Interviewer: The target is a cupin domain-containing protein from Alphaproteobacteria.

Target sequence: MKKISVPDRLSGIDPTGPDILGQFAVSGSAMVGLVHIPAGSTDHFWERHGDGDEILYVLEGRACFTALSEDGSPTVKDAAPGDLLILARNEAHQAHIQKDLRLIFITPQEGNEAWTDDPSVTPRH

Starting minibinder: MDYYELLKLMLPMAAAGGRLIVRDDKLDDPEYYIRQVEEQIAAETDPEKRAKLEEALEEMKAFFASQ

In silico complex, binder last:
């Protein structure tokens, strides 16, 4: 999982060329959408995108995202307005929503999976 | 049926302390979800947790019946 502050990148941007923030790969089509996620609503929910990467751009609110690499190693990032997140294909992720989150998402149309975690194993955020 | 509509079933399952896997290649297969909950009920030894799982199963069946 990669987090980029768009305002920080814009503050140093050179008008002679683009600033490439990352790579985005998907098998087939992706959805582009808007979502409102209430505070505390996703604490037991995990997702994975088997067909490609996901991009999230935070418009409003605050959340803590946890993503697991293939070896199970966690990456934890706080997200605030102006942050862009890139979630890699097959990277399992969860969000703890601290303030109602409004974001743009770009998500693979298919190959998506979601599950509940074991409530005996409380998320650390 | 929509993948995001199915994700709503995860909330009562989490409240019951259960596990539910939702897949977008299983959107038209209610038995895929019902079996997951039935297997957990059959394996559950705590009567309180089993009763919550049974309640979540009834909500799930009602959801699929309304489709």
């Amino acid at each position: 999982m990669k987090k980029i502050s768009v305002p920080d990148r814009l503050s140093g941007i050179d008008p002679t060329g683009p600033d490439i923030l990352g790579q985005f790969a998907v098998s087939g089509s992706a959805m582009v959408g808007l979502v409102h996620i209430p505070a505390g609503s996703t604490d037991h929910f995990w997702e994975r995108h088997g067909d490609g990467d996901e991009i999230l751009y935070v418009l409003e609110g605050r959340a803590c995202f946890t993503a697991l690499s293939e070896d199970g190693s966690p990456t934890v990032k706080d997200a605030a307005p102006g942050d862009l997140l890139i979630l890699a294909r097959n990277e399992a992720h969860q969000a703890h929503i601290q303030k109602d989150l409004r974001l743009i998402f770009i998500t693979p149309q298919e190959g998506n999976e979601a599950w509940t975690d074991d409530p005996s194993v409380t998320p650390r955020h | 049926m929509d993948y995001y509509e199915l994700l709503k079933l995860m909330l009562p399952m989490a409240a019951a302390g259960g596990r539910l896997i939702v897949r977008d290649d299983k959107l038209d297969d209610p038995e895929y979800y019902i079996r997951q909950v039935e297997e957990q009920i059959a394996a559950e030894t705590d009567p309180e947790k089993r009763a919550k799982l049974e309640e979540a199963l009834e909500e799930m069946k009602a959801f699929f019946a309304s489709q």

Designer: All the structures and binding effects we discuss are computed predictions, not measurements.

Interviewer: The first step changes the binder from Y to W at position 3 and L to K at position 11. What would you anticipate?

Designer: Y3 rests against target N112 and hydrogen-bonds to the A114 backbone, while L11 touches target F45. The prediction is an improvement, so this becomes the reference. W3 spans target N112, E113 and A114, K11 meets target H44, and binder Y4 leaves target M31. The broader ring may pack better, but either mutation could be responsible.

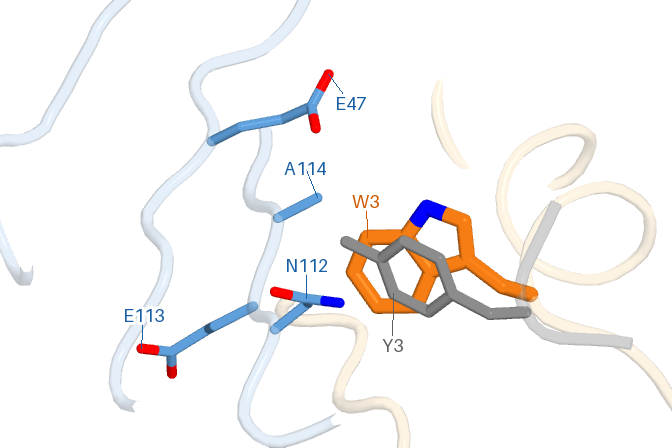
Y to W at position 3, old side chain gray and new orange, with target E47 and N112 to A114 in blue. The close-ups each come from a single predicted structure, whose polar contacts are dashed; a bond that most other predictions lack is treated as absent in the text.

Interviewer: What happens with L to K at position 20 and I to Y at position 21?

Designer: L20 makes backbone hydrogen bonds with target T116, and I21 touches target E113. Predicted binding deteriorates sharply. No reliable pose emerges, so contacts cannot explain why.

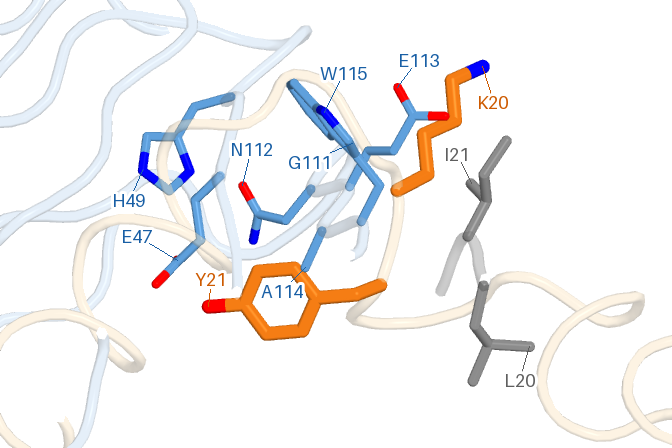
L to K at position 20 and I to Y at position 21, overlaid on the reference pose near target E113 to W115.

Interviewer: G to L at position 17 and D to Q at position 24: gain, loss or wash?

Designer: G17 grazes target P119, while D24 nestles against target E110 to N112, hydrogen-bonding to G111 and N112. A large predicted loss. The binder's placement is uncertain, though glutamine may be too long for aspartate's network.

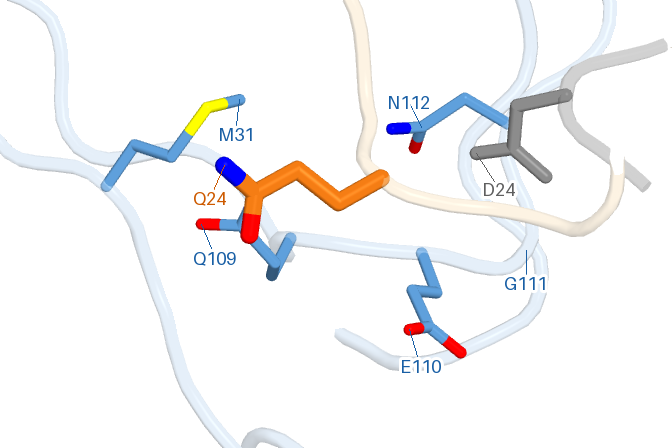
D to Q at position 24, overlaid on the reference pose near target Q109 to N112.

Interviewer: Is the binder stronger with W to Y at position 3 and D to T at position 24?

Designer: W3 covers target N112 to A114, and D24 holds target E110 to N112. No, it is modelled as far weaker. Y3 hydrogen-bonds to target E47. T24 keeps the bonds to the target's backbone but loses another to N112, along with packing against E110 and G111. Reduced packing at both positions may be the cost.

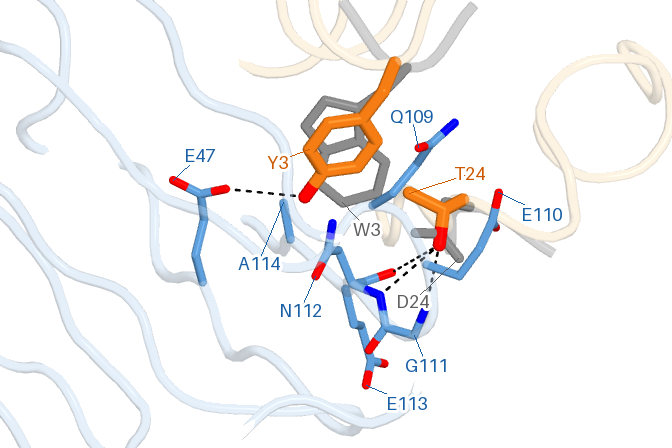
W to Y at position 3 and D to T at position 24, with target E47 and Q109 to A114.

Interviewer: True or false: W to L at position 3 with L to S at position 20 loosens binding.

Designer: W3 lies along the target strand whose T116 pairs with binder L20. True, and by a wide predicted margin. There is no dependable pose, but both side chains shrink, which could remove supporting packing.

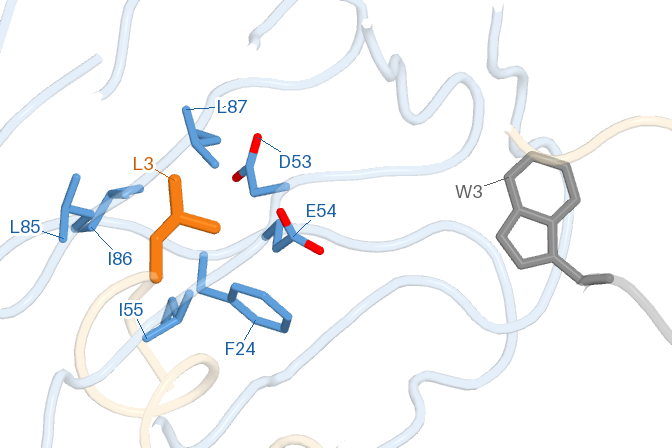
W to L at position 3, overlaid on the reference pose, with target F24, D53 to I55 and L85 to L87.

Interviewer: Any penalty from W to Y at position 3 and M to E at position 10?

Designer: W3 contacts target N112 to A114, and M10, on the same helix, sits against target F45 and A114 to T116. Yes, a heavy computed penalty, with no trustworthy pose. Glutamate may fit poorly against that largely nonpolar patch.

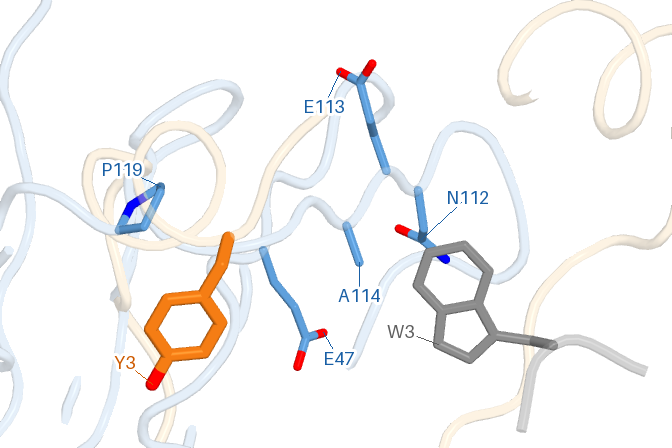
W to Y at position 3, overlaid on the reference pose near target E47 and N112 to A114.

Interviewer: What would you expect from R to H at position 23 and D to L at position 24?

Designer: R23 leans on target E113, and D24 bonds to target G111 and N112. A steep predicted decline. The pose is unresolved, but leucine's side chain cannot hydrogen-bond, which plausibly contributes.

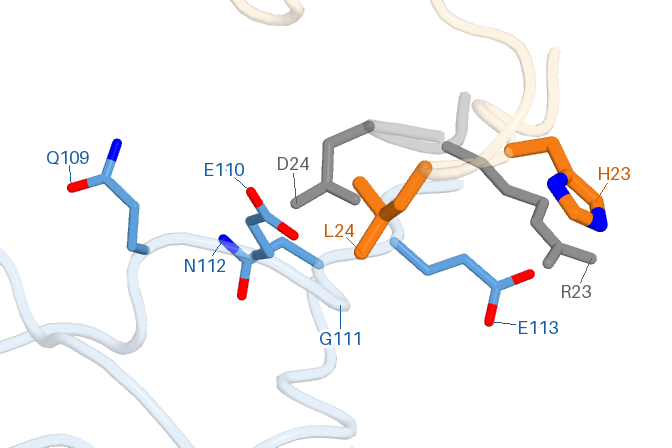
R to H at position 23 and D to L at position 24, overlaid on the reference pose near target Q109 to E113.

Interviewer: How does binding respond to R to Y at position 19 and V to L at position 22?

Designer: R19, in a loop, skims target T116 and D118, while V22 pairs backbones with target A114. Binding is expected to worsen greatly. Y19 reaches target V121, and L22 keeps the pairing while adding packing against A114, so the contacts don't explain the drop.

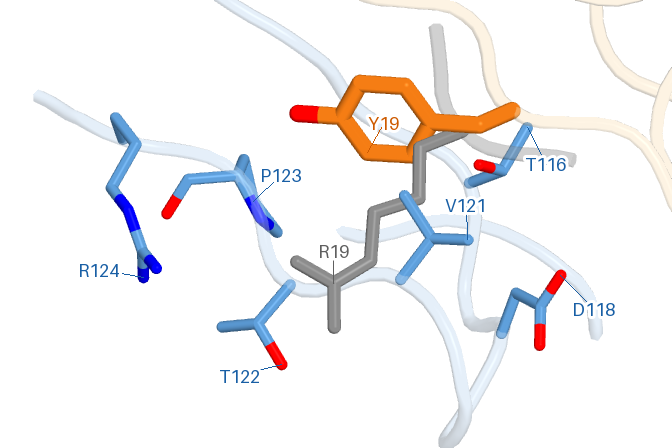
R to Y at position 19, with target T116, D118 and V121.

Interviewer: A quick check on M to F at position 10 and K to T at position 11: gain, loss or wash?

Designer: M10 fits against target F45 and A114 to T116, and K11 touches target H44. A large computed loss, without a convincing pose. Perhaps a rigid ring cannot settle where flexible methionine does, or threonine unsettles the helix.

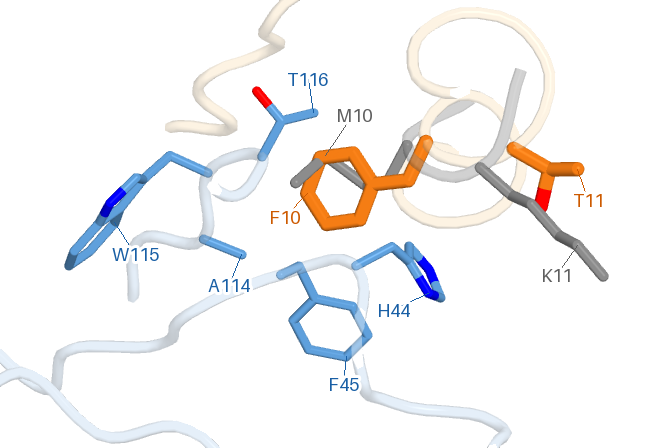
M to F at position 10 and K to T at position 11, overlaid on the reference pose near target H44, F45 and W115.

Interviewer: Does L to I at position 20 with D to H at position 24 bind more strongly than the reference?

Designer: L20 pairs with target T116, and D24 grips target E110 to N112. No, far more weakly in the prediction. The new contacts are uncertain, though histidine may be too bulky for aspartate's place.

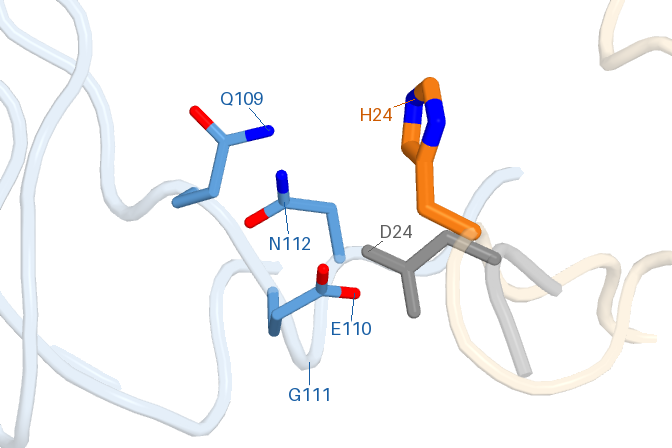
D to H at position 24, with target Q109 to N112.

Interviewer: True or false: A to V at position 14 with D to F at position 24 weakens binding.

Designer: A14 brushes target H44 and T116, and D24 bonds to target G111 and N112. True, predicted binding falls a long way. The binder shifts, with V14 against target T116 to P119 and F24 against target N112 and A114, keeping only its backbone hydrogen bond. W3 trades target N112 and E113 for F45, which M10 loses. Binder R19 approaches target R48, and binder D25 nears target E110, so repulsion may compound the lost bonds.

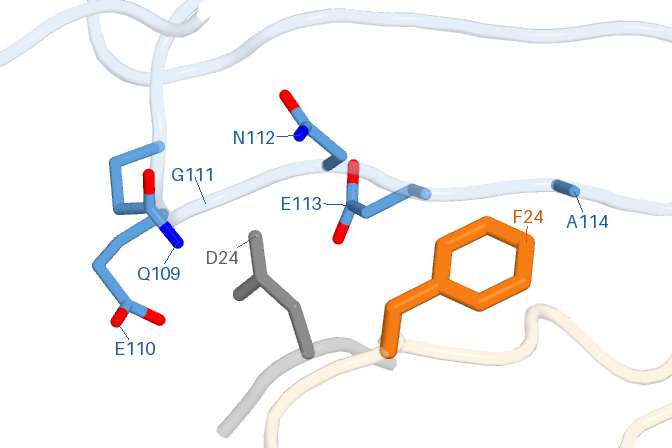
D to F at position 24, with target Q109 to A114.

Interviewer: Is there a cost to A to H at position 14 and G to Y at position 17?

Designer: Both old residues make only glancing contact, A14 with target H44 and T116, and G17 with target P119. Yes, a large predicted cost. In a shifted pose, H14 grazes target P119 and Y17 finds no steady partner. M10 loses target F45 and A114, and binder G18 loses its bond to target T116. These positions may lack room for large rings.

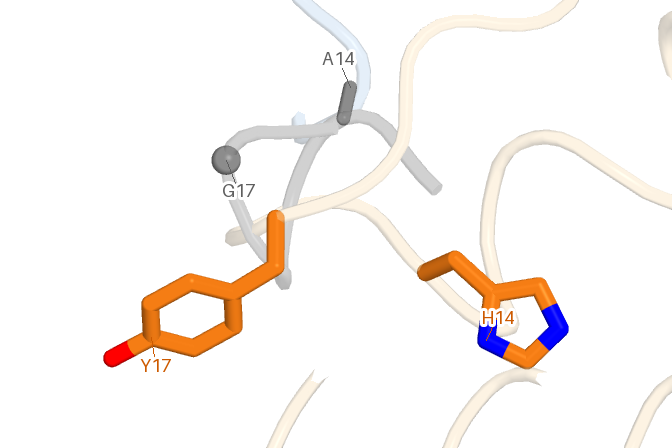
A to H at position 14 and G to Y at position 17, with the old binder overlaid on the new pose.

Interviewer: What do you anticipate for L to M at position 20 and D to E at position 24?

Designer: L20 bonds to target T116, and D24 to target G111 and N112. A severe modelled decline, with no reliable placement. Glutamate preserves the charge, hinting that aspartate's length matters, although M20 could also be responsible.

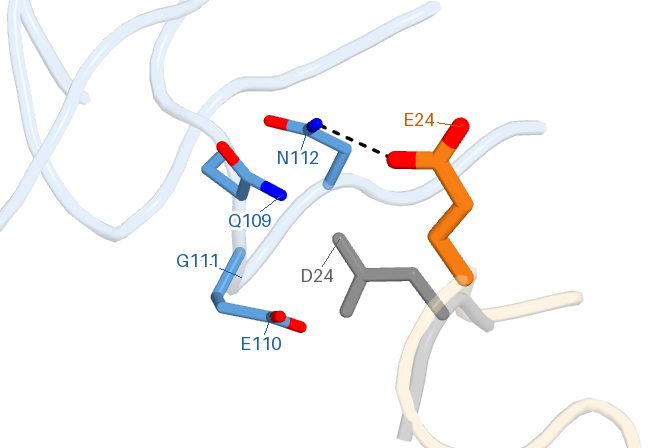
D to E at position 24, with target Q109 to N112.

Interviewer: What happens when the binder carries W to R at position 3 and M to L at position 13?

Designer: W3 covers target N112 to A114, while M13 scarcely reaches target T116. Computed binding deteriorates greatly. R3 forms a salt bridge with target E47, and L13 has no lasting contact. G18 loses its bond to target T116, and D24 its packing against target E110 and G111. A charge pair apparently doesn't make up for those losses and the missing ring.

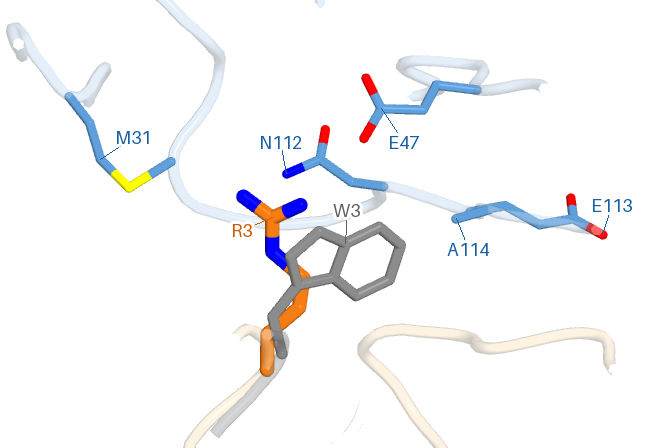
W to R at position 3, with target M31, E47 and N112 to A114.

Interviewer: Gain, loss or wash for A to L at position 14 and R to Q at position 23?

Designer: A14 lightly touches target H44 and T116, and R23 rests on target E113. A large predicted loss. No pose is dependable, but crowding at position 14 would fit the valine and histidine steps too.

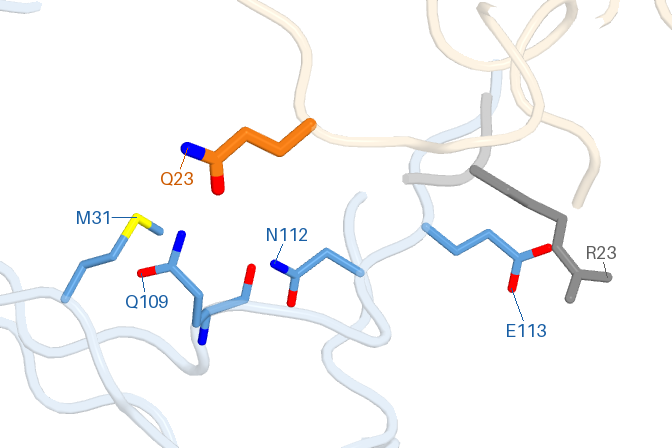
R to Q at position 23, overlaid on the reference pose near target M31, Q109, N112 and E113.

Interviewer: Is the binder stronger with R to F at position 19 and I to Y at position 21?

Designer: R19 only skims target T116 and D118, and I21 touches target E113. Yes, it is predicted to be stronger, and becomes the reference. F19 lies against target W115, Y21 adds a hydrogen bond to its E113 contact, and binder V22 gains packing against target A114. Aromatic packing and the new hydroxyl may both help. Y21 also appears in the earlier loss with K20, which casts suspicion on that lysine without proving it responsible.

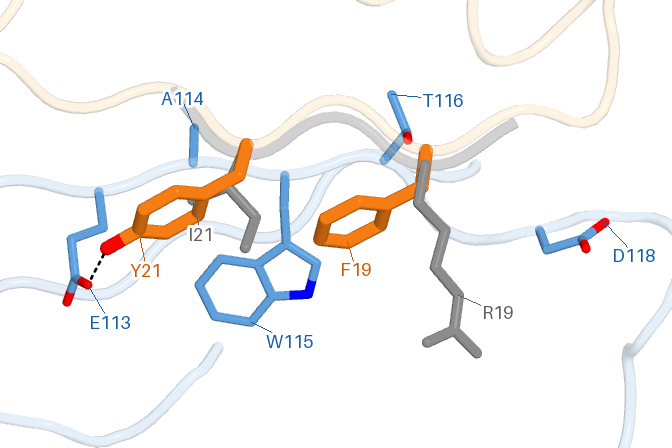
R to F at position 19 and I to Y at position 21, with target E113 to T116 and D118.

Interviewer: Which design is best overall?

Designer: The one carrying W3, K11, F19 and Y21. Its interface is confidently modelled, and it is predicted to bind far better than the start.

Its sequence: MDWYELLKLMKPMAAAGGFLYVRDDKLDDPEYYIRQVEEQIAAETDPEKRAKLEEALEEMKAFFASQ

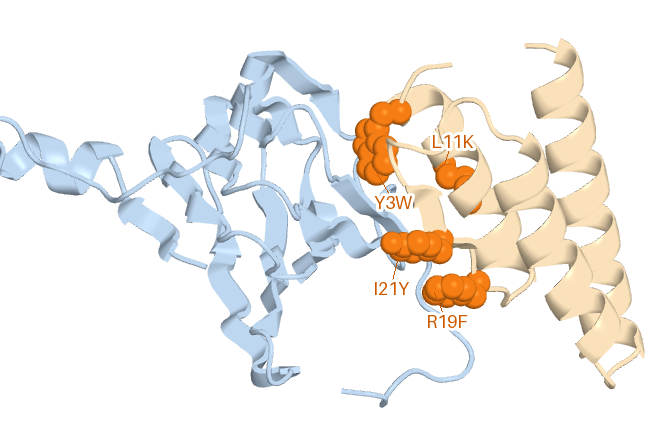
The final complex, target pale blue and binder pale orange, with side chains that differ from the start as orange spheres.

Interviewer: What does this target want from a binder?

Designer: The predictions favor backbone hydrogen bonds along the target's N112 to T116 strand, made by binder G18, L20, V22 and D24. From the binder's helix, they favor a broad tryptophan at 3 over that strand and a flexible, nonpolar methionine at 10 against target F45. They also favor phenylalanine at 19 against target W115 together with tyrosine at 21 bonding to target E113, and a short, hydrogen-bonding aspartate at 24 beside target G111 and N112.

They argue against replacing binder W3, M10, L20, R23 or D24, or enlarging A14 or G17. Because every step pairs two mutations, each of these preferences remains an inference.